Interviewer: How does a binder grip a surface where exposed aromatic and aliphatic side chains lie among arginines and open backbone groups? That is the problem at this site on the RNA 2',3'-cyclic phosphodiesterase from Lachnospiraceae.

The target sequence is: MRLFIAICFDDNMLDSLAEIQDDLRRCGVKGSYTPRENLHMTLAFIGEYDDPEQVVEVMQKVPLRSFSVKLSGYRPFRDMFFAEFEENESLKEYVKRLRKALLDEEISFDRKKFMPHVTLIRRADCTKGKAFLPEFQESDAMRVNGISLMKSEQGRHGMVYTEIGYVRAL

The starting minibinder, 75 residues long, is: GLTPEEKKEAIKELEEEEGKIQAEFDALIAALKADGSPLALRLAKLAKSRWLYIAYQFELQFGKLAPKSDYAYYH

Backbone model:
């Protein structure tokens, strides 16, 4: 199974992310827009792994206290557009502990520096002649009460993400 | 084409240039917001919108130079 650990969003946060996508679309930014059901923040990308139950057990061993996440804007990155979040020490500390626990259990994962983001558009192409991209609209914070283990599969109509485990905050 | 080491060097130089321009835009936007007049606030929004387009142009250059394997993480 291709696995990753993520924060999934409530409808209010999904609406805020969709508004950014709609603003970019209206400004003529072409590309592959992430479907609403696929919007997420990856905490750890495991990739191919054959024991999802072990991953859930590791997630359960890492204490999670609820915290809030708040959008700070969006930015381009390579040929993508990312939603960004306000600096968040609780999130950073949790991800450090989670990744250490995965490492201690010899579960391989992508070790690039954690950069909190949501991928909004892949293979973005902005029409030449535009000199400005849309401004970010302020949105409400979302409380994070748990984290998900996700399975990633290639479907007929793009990537399909399925929650196969969930760990609630204390 | 450029070697992998030459690509890394070019990315570093572009990141430094981008960072300097970003700092100038951030300072301008902060000053306009501190002014707080209706005109200053409109100019701050315009400056942010212009910066986002400039950042996009830098990211196009990074995309040409960066290894494709760097994109796998951002699924």
């Amino acid at each position: 199974m291709r696995l990753f650990i993520a924060i999934c969003f409530d409808d209010n946060m999904l609406d805020s992310l969709a508004e950014i996508q709609d603003d970019l679309r209206r400004c003529g930014v072409k590309g592959s827009y992430t479907p609403r059901e696929n919007l997420h923040m990856t905490l750890a990308f495991i990739g191919e792994y054959d024991d999802p139950e072990q991953v859930v057990e590791v997630m359960q061993k890492v204490p999670l206290r609820s915290f809030s996440v708040k959008l700070s804007g969006y930015r381009p990155f390579r040929d993508m557009f990312f939603a960004e979040f306000e600096e968040n020490e609780s999130l950073k500390e949790y991800v450090k502990r989670l990744r250490k626990a995965l490492l201690d259990e010899e579960i391989s994962f992508d070790r690039k520096k954690f950069m909190p983001h949501v991928t909004l558009i892949r293979r973005a192409d902005c029409t030449k002649g535009k000199a400005f991209l849309p401004e970010f609209q302020e949105s409400d914070a979302m409380r994070v009460n748990g984290i998900s283990l996700m399975k990633s599969e290639q479907g007929r109509h793009g990537m399909v993400y399925t929650e196969i485990g969930y760990v609630r905050a204390l | 084409g450029l070697t992998p080491e030459e690509k890394k060097e070019a990315i570093k130089e572009l990141e430094e240039e981008e960072g300097k321009i970003q700092a100038e835009f951030d300072a301008l936007i902060a000053a306009l917001k501190a002014d707080g007049s209706p005109l200053a606030l409109r100019l701050a929004k315009l400056a942010k919108s212009r910066w986002l387009y400039i950042a996009y142009q830098f990211e196009l250059q990074f995309g040409k130079l960066a290894p494709k394997s760097d994109y796998a993480y951002y699924h």

Designer: It has to cover the nonpolar patches while satisfying the polar groups between them. This binder approaches with its second helix and the loop that follows. Every structure and binding effect here is a computer prediction, with none measured.

Interviewer: The first design has methionine in place of binder Leu52, which rests against target Tyr74 and Leu133. Does it bind more poorly, as my colleague thinks?

Designer: No, predicted binding is comparable, so the starting design remains our baseline. Methionine reaches the same two residues, probably because it is similarly sized and nonpolar, though binder Tyr53 loses touch with target Lys130, and binder Ala55 with target Pro76.

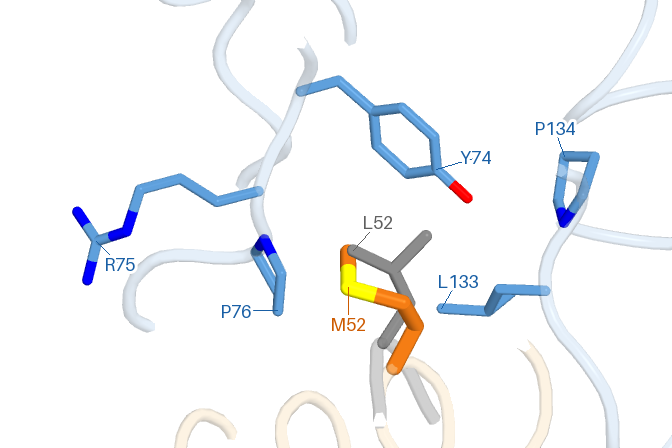
Methionine (new, orange) in place of Leu52 (old, gray), with target residues including Tyr74 and Leu133 in blue. Throughout, dashed lines are the polar contacts of just the one model drawn; only those that persist from model to model count as bonds in the text.

Interviewer: What happens with glycine in place of binder Phe62, whose ring lies against target Arg78?

Designer: Binding is predicted to deteriorate sharply, and no reliable bound arrangement emerges. Glycine presumably leaves the arginine uncovered and loosens the helix.

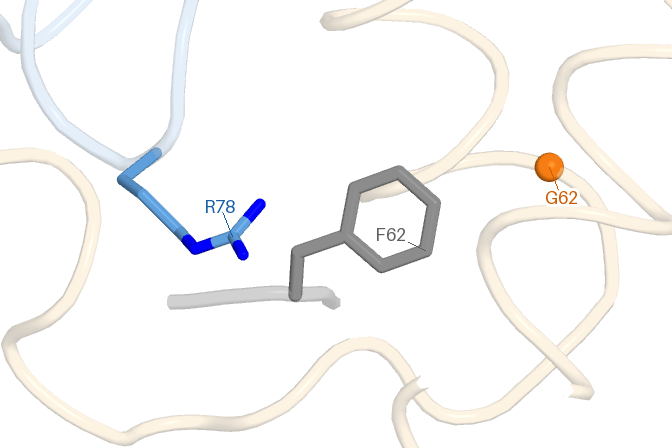
Glycine in place of Phe62, overlaid on the baseline pose beside target Arg78.

Interviewer: Does aspartate in place of that same Phe62 make a weaker or stronger partner?

Designer: Much weaker, the prediction suggests, with no dependable placement. Aspartate complements the arginine's charge, but this position seems to need nonpolar bulk.

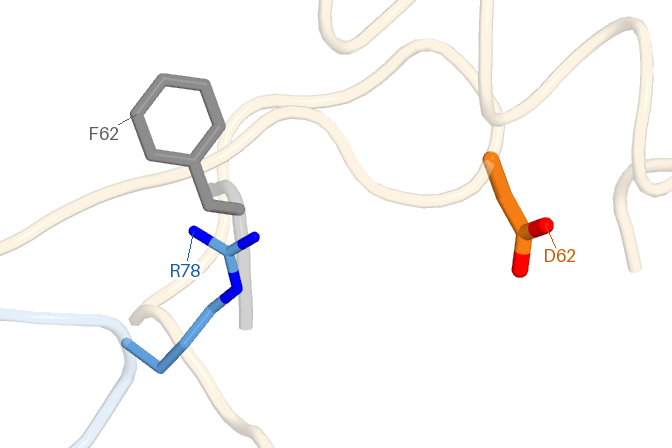
Aspartate in place of Phe62, overlaid on the baseline pose beside target Arg78.

Interviewer: Binder Tyr56 touches target Pro76, Phe81 and Cys126, and hydrogen-bonds to that cysteine's backbone. Is my colleague right that valine in place of Tyr56 weakens binding?

Designer: Yes, predicted binding falls steeply, and the pose becomes uncertain. Valine is probably too short to span those residues.

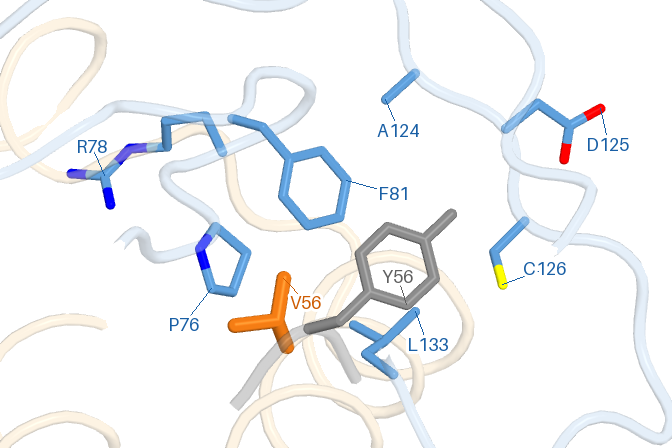
Valine in place of Tyr56, superimposed on the baseline pose near target Pro76, Phe81 and Cys126.

Interviewer: Binder Tyr53 lies along the target loop from Lys130 to Leu133. What does proline in place of Tyr53 do?

Designer: Binding is expected to suffer badly, and no convincing complex forms in the model. Proline lacks the backbone hydrogen that a helix relies on, so it likely distorts this one.

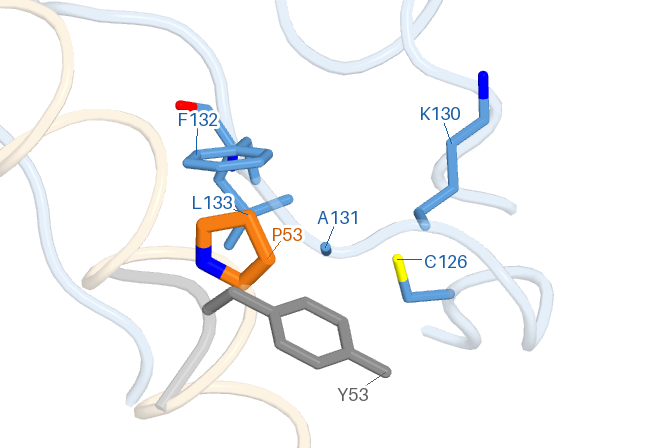
Proline in place of Tyr53, superimposed on the baseline pose near target Lys130 to Leu133.

Interviewer: And isoleucine in place of Tyr53, against that same loop: weaker or stronger?

Designer: Stronger, by prediction, and this becomes the baseline. Isoleucine touches only target Leu133. Binder Ser49 and Arg50 each lose a hydrogen bond to the loop, while binder Lys45 gains a salt bridge with target Glu135. The helix may settle differently, but the contacts don't clearly explain the gain.

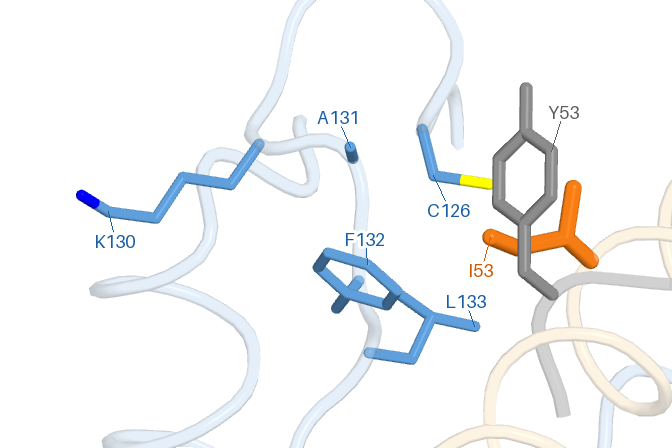
Isoleucine in place of Tyr53, with target Lys130 to Leu133.

Interviewer: Binder Tyr56 keeps its neighbours and now hydrogen-bonds to the backbone of target Ala124 as well as Cys126. My colleague expects poorer binding with lysine in place of Tyr56. Is that so?

Designer: Yes, far poorer in the prediction, with no trustworthy pose. A flexible, charged chain is probably a bad substitute for a ring in this largely nonpolar spot.

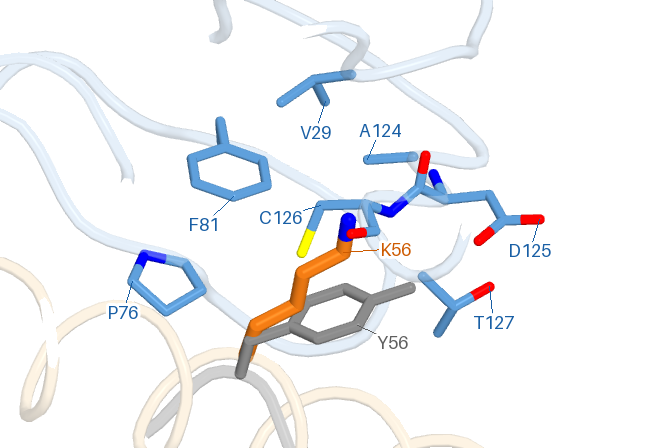
Lysine in place of Tyr56, laid onto the baseline pose near target Phe81, Ala124 and Cys126.

Interviewer: What happens with methionine in place of binder Leu46, which leans on target Phe132?

Designer: Predicted binding stays level, and the baseline stands. Methionine makes no lasting target contact, while binder Tyr71 picks up target Asp79 and binder Tyr74 picks up target Met115. The leucine's contact may be dispensable, or those gains may offset its loss.

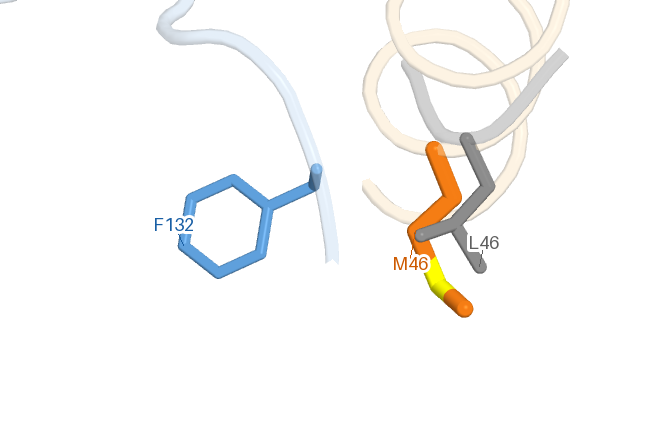
Methionine in place of Leu46, with target Phe132.

Interviewer: One design pairs lysine in place of binder Tyr56, the ring beside target Pro76 and Phe81, with aspartate in place of binder Tyr73, which only grazes target Lys112. Weaker or stronger?

Designer: Much weaker, as modelled, and without a well-defined complex. The lysine does comparable harm alone and could account for this, so the aspartate's effect is unknown.

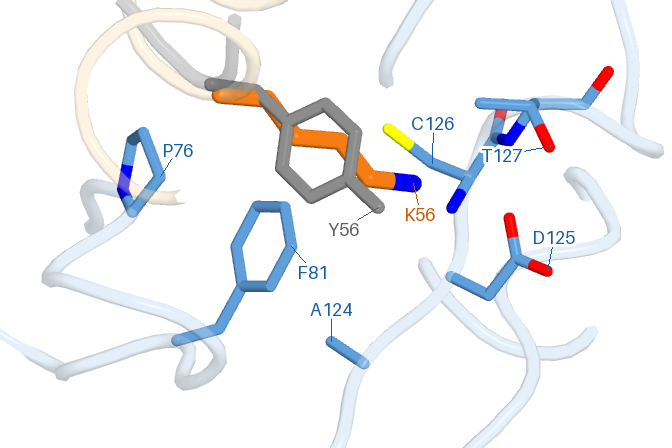
Lysine in place of Tyr56 in the paired design, laid onto the baseline pose near target Pro76 and Phe81.

Interviewer: Binder Glu59 forms salt bridges with target Arg75 and Arg78, contacts target Pro76 through Arg78, and hydrogen-bonds to the Arg78 backbone. Does glutamine in place of Glu59 weaken binding, as my colleague suspects?

Designer: No, computed binding is comparable, and glutamate stays. Glutamine gives up both salt bridges but keeps the packing and the hydrogen bond, which suggests that those matter more than charge.

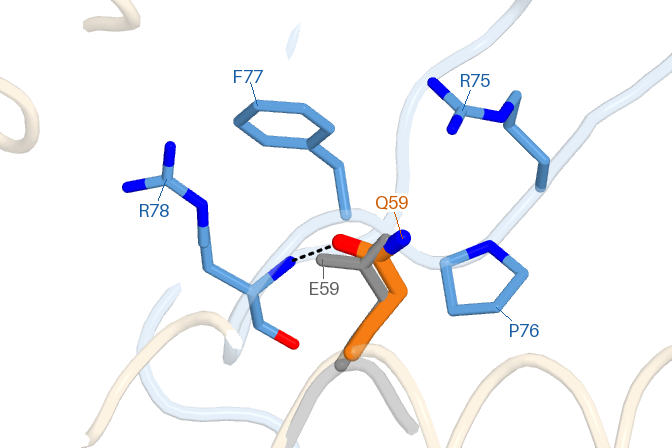
Glutamine in place of Glu59, with target Arg75 to Arg78.

Interviewer: What comes of phenylalanine in place of binder Leu52, which now touches just target Tyr74?

Designer: Predicted binding deteriorates greatly, leaving the binder's position in doubt. Since methionine is tolerated, the rigid ring is probably too bulky here.

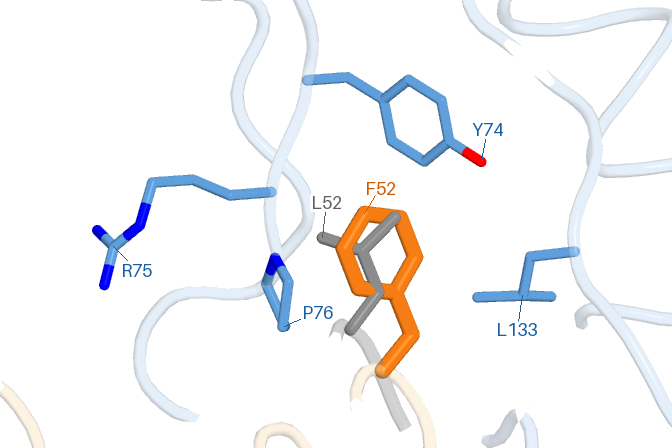
Phenylalanine in place of Leu52, with target Tyr74, Pro76 and Leu133.

Interviewer: Phenylalanine in place of binder Tyr56 removes the hydroxyl from a residue that hydrogen-bonds to target Ala124 and Cys126. Is that a weaker or stronger partner?

Designer: Stronger, it appears from the model, and the replacement joins Ile53 in the baseline. The hydrogen bonds go, but the ring contacts target Pro76, Phe81 and the stretch from Ala124 to Thr127. Binder Ser49, Ile53 and Leu60 gain contacts with target Leu133, Ala131 and Asp79, respectively. Given the valine and lysine results, the ring seems to be what counts, and it may sit more snugly without the hydroxyl.

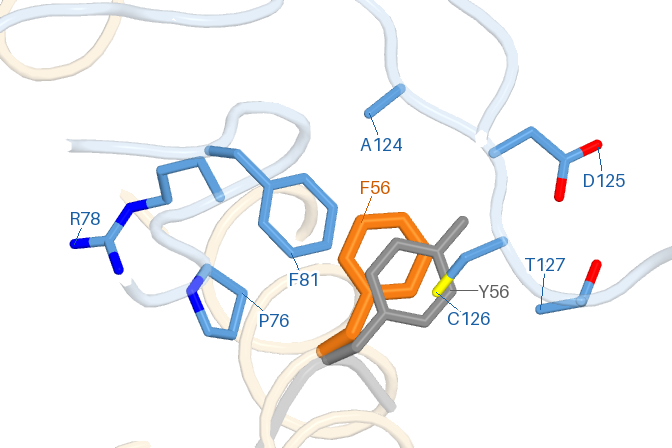
Phenylalanine in place of Tyr56, with target Pro76, Phe81 and Ala124 to Thr127.

Interviewer: Binder Lys45 lies against target Glu135 in a salt bridge. My colleague thinks arginine in place of Lys45 binds more poorly. Does it?

Designer: No, predicted binding is about equal, so lysine stays. Arginine still touches the glutamate but forms no salt bridge, which implies that the bridge contributes little.

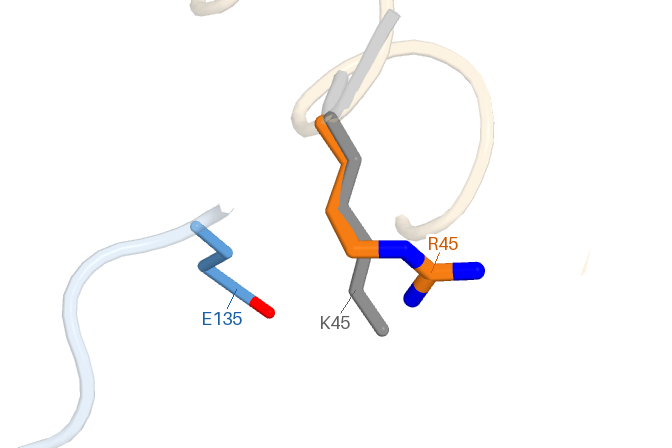
Arginine in place of Lys45, with target Glu135.

Interviewer: What happens with isoleucine in place of binder Phe62, the ring against target Arg78?

Designer: Binding is predicted to improve, and the replacement is carried forward. Isoleucine touches the same arginine, while binder Ser49 loses its packing against target Leu133. Unlike glycine or aspartate, it supplies nonpolar bulk that may suit the arginine's hydrocarbon stem. The contacts don't show why it beats phenylalanine.

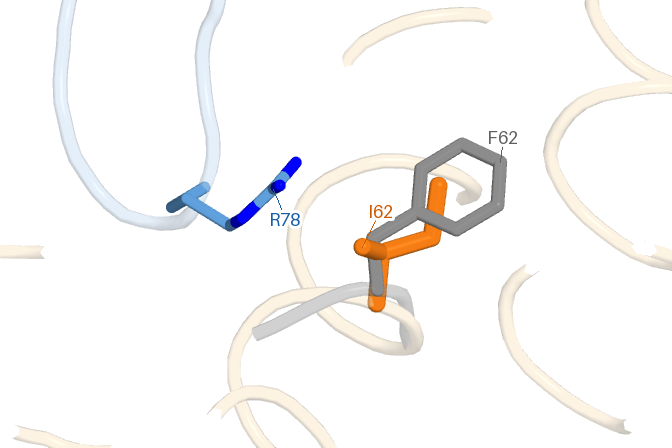
Isoleucine in place of Phe62, with target Arg78.

Interviewer: Another design has tyrosine in place of binder Ile53, now touching target Ala131 to Leu133, and alanine in place of binder Gly63, which just brushes target Arg78. Weaker or stronger?

Designer: Stronger, by prediction, making it the baseline. Tyrosine covers target Lys130 to Phe132, and alanine meets target Arg78 and Asp79. Binder Ser49 and Arg50 regain their hydrogen bonds to the loop. Binder Glu15 gains a salt bridge with target Arg78, while binder Asp70 loses one with target Lys112. Alanine may steady the helix and fill a gap, but neither replacement is tested alone on this background, so neither can take the credit.

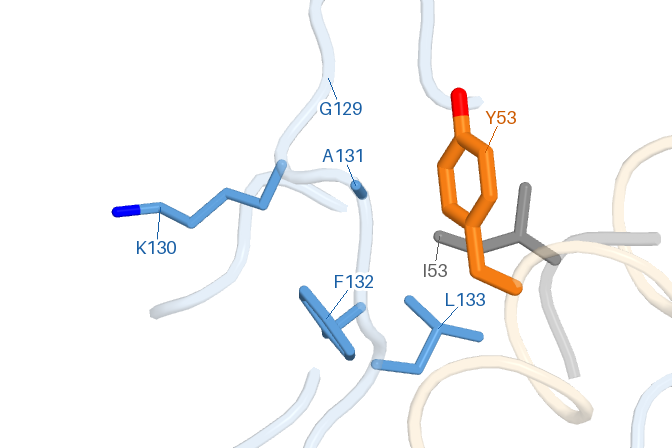
Tyrosine in place of Ile53, with target Gly129 to Leu133.

Interviewer: Which design ranks highest overall?

Designer: That last one, which has a confidently modelled interface and is predicted to bind far better than the start. With Tyr53 restored, it differs only by Phe56, Ile62 and Ala63.

Its sequence is: GLTPEEKKEAIKELEEEEGKIQAEFDALIAALKADGSPLALRLAKLAKSRWLYIAFQFELQIAKLAPKSDYAYYH

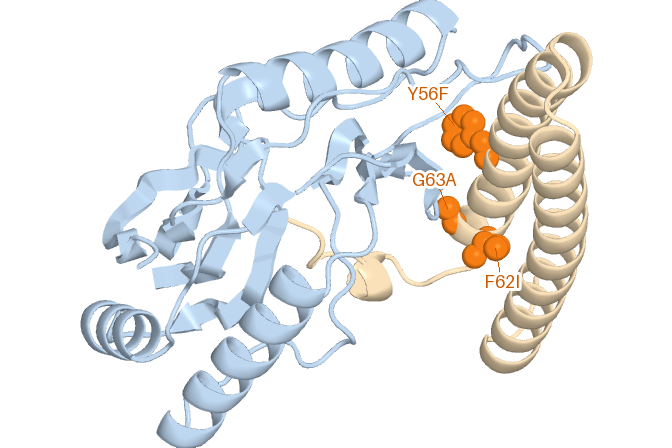
The whole final complex, with the target pale blue, the binder pale orange and side chains that differ from the start as orange spheres.

Interviewer: So what does this target want from a binder?

Designer: The predictions favor an intact helix with closely fitted nonpolar side chains. On the binder, that means an aromatic ring at 56, preferably phenylalanine, against target Pro76 and Phe81; nonpolar bulk at 62, preferably isoleucine, against target Arg78; and leucine or methionine at 52, against target Tyr74. Binder position 53 accepts isoleucine or tyrosine, and the best design pairs tyrosine there with alanine at 63.

Binder positions 45, 46 and 59 tolerate the conservative replacements tried. Binder Ser49 and Arg50 hydrogen-bond to the target's backbone, and the binder's Tyr71, Tyr73, Tyr74 and His75 extend the interface, though none is varied alone. The predictions argue against proline at 53, phenylalanine at 52, valine or lysine at 56, and glycine or aspartate at 62. Despite the target's many charges, they favor fit over charge matching at the positions tested.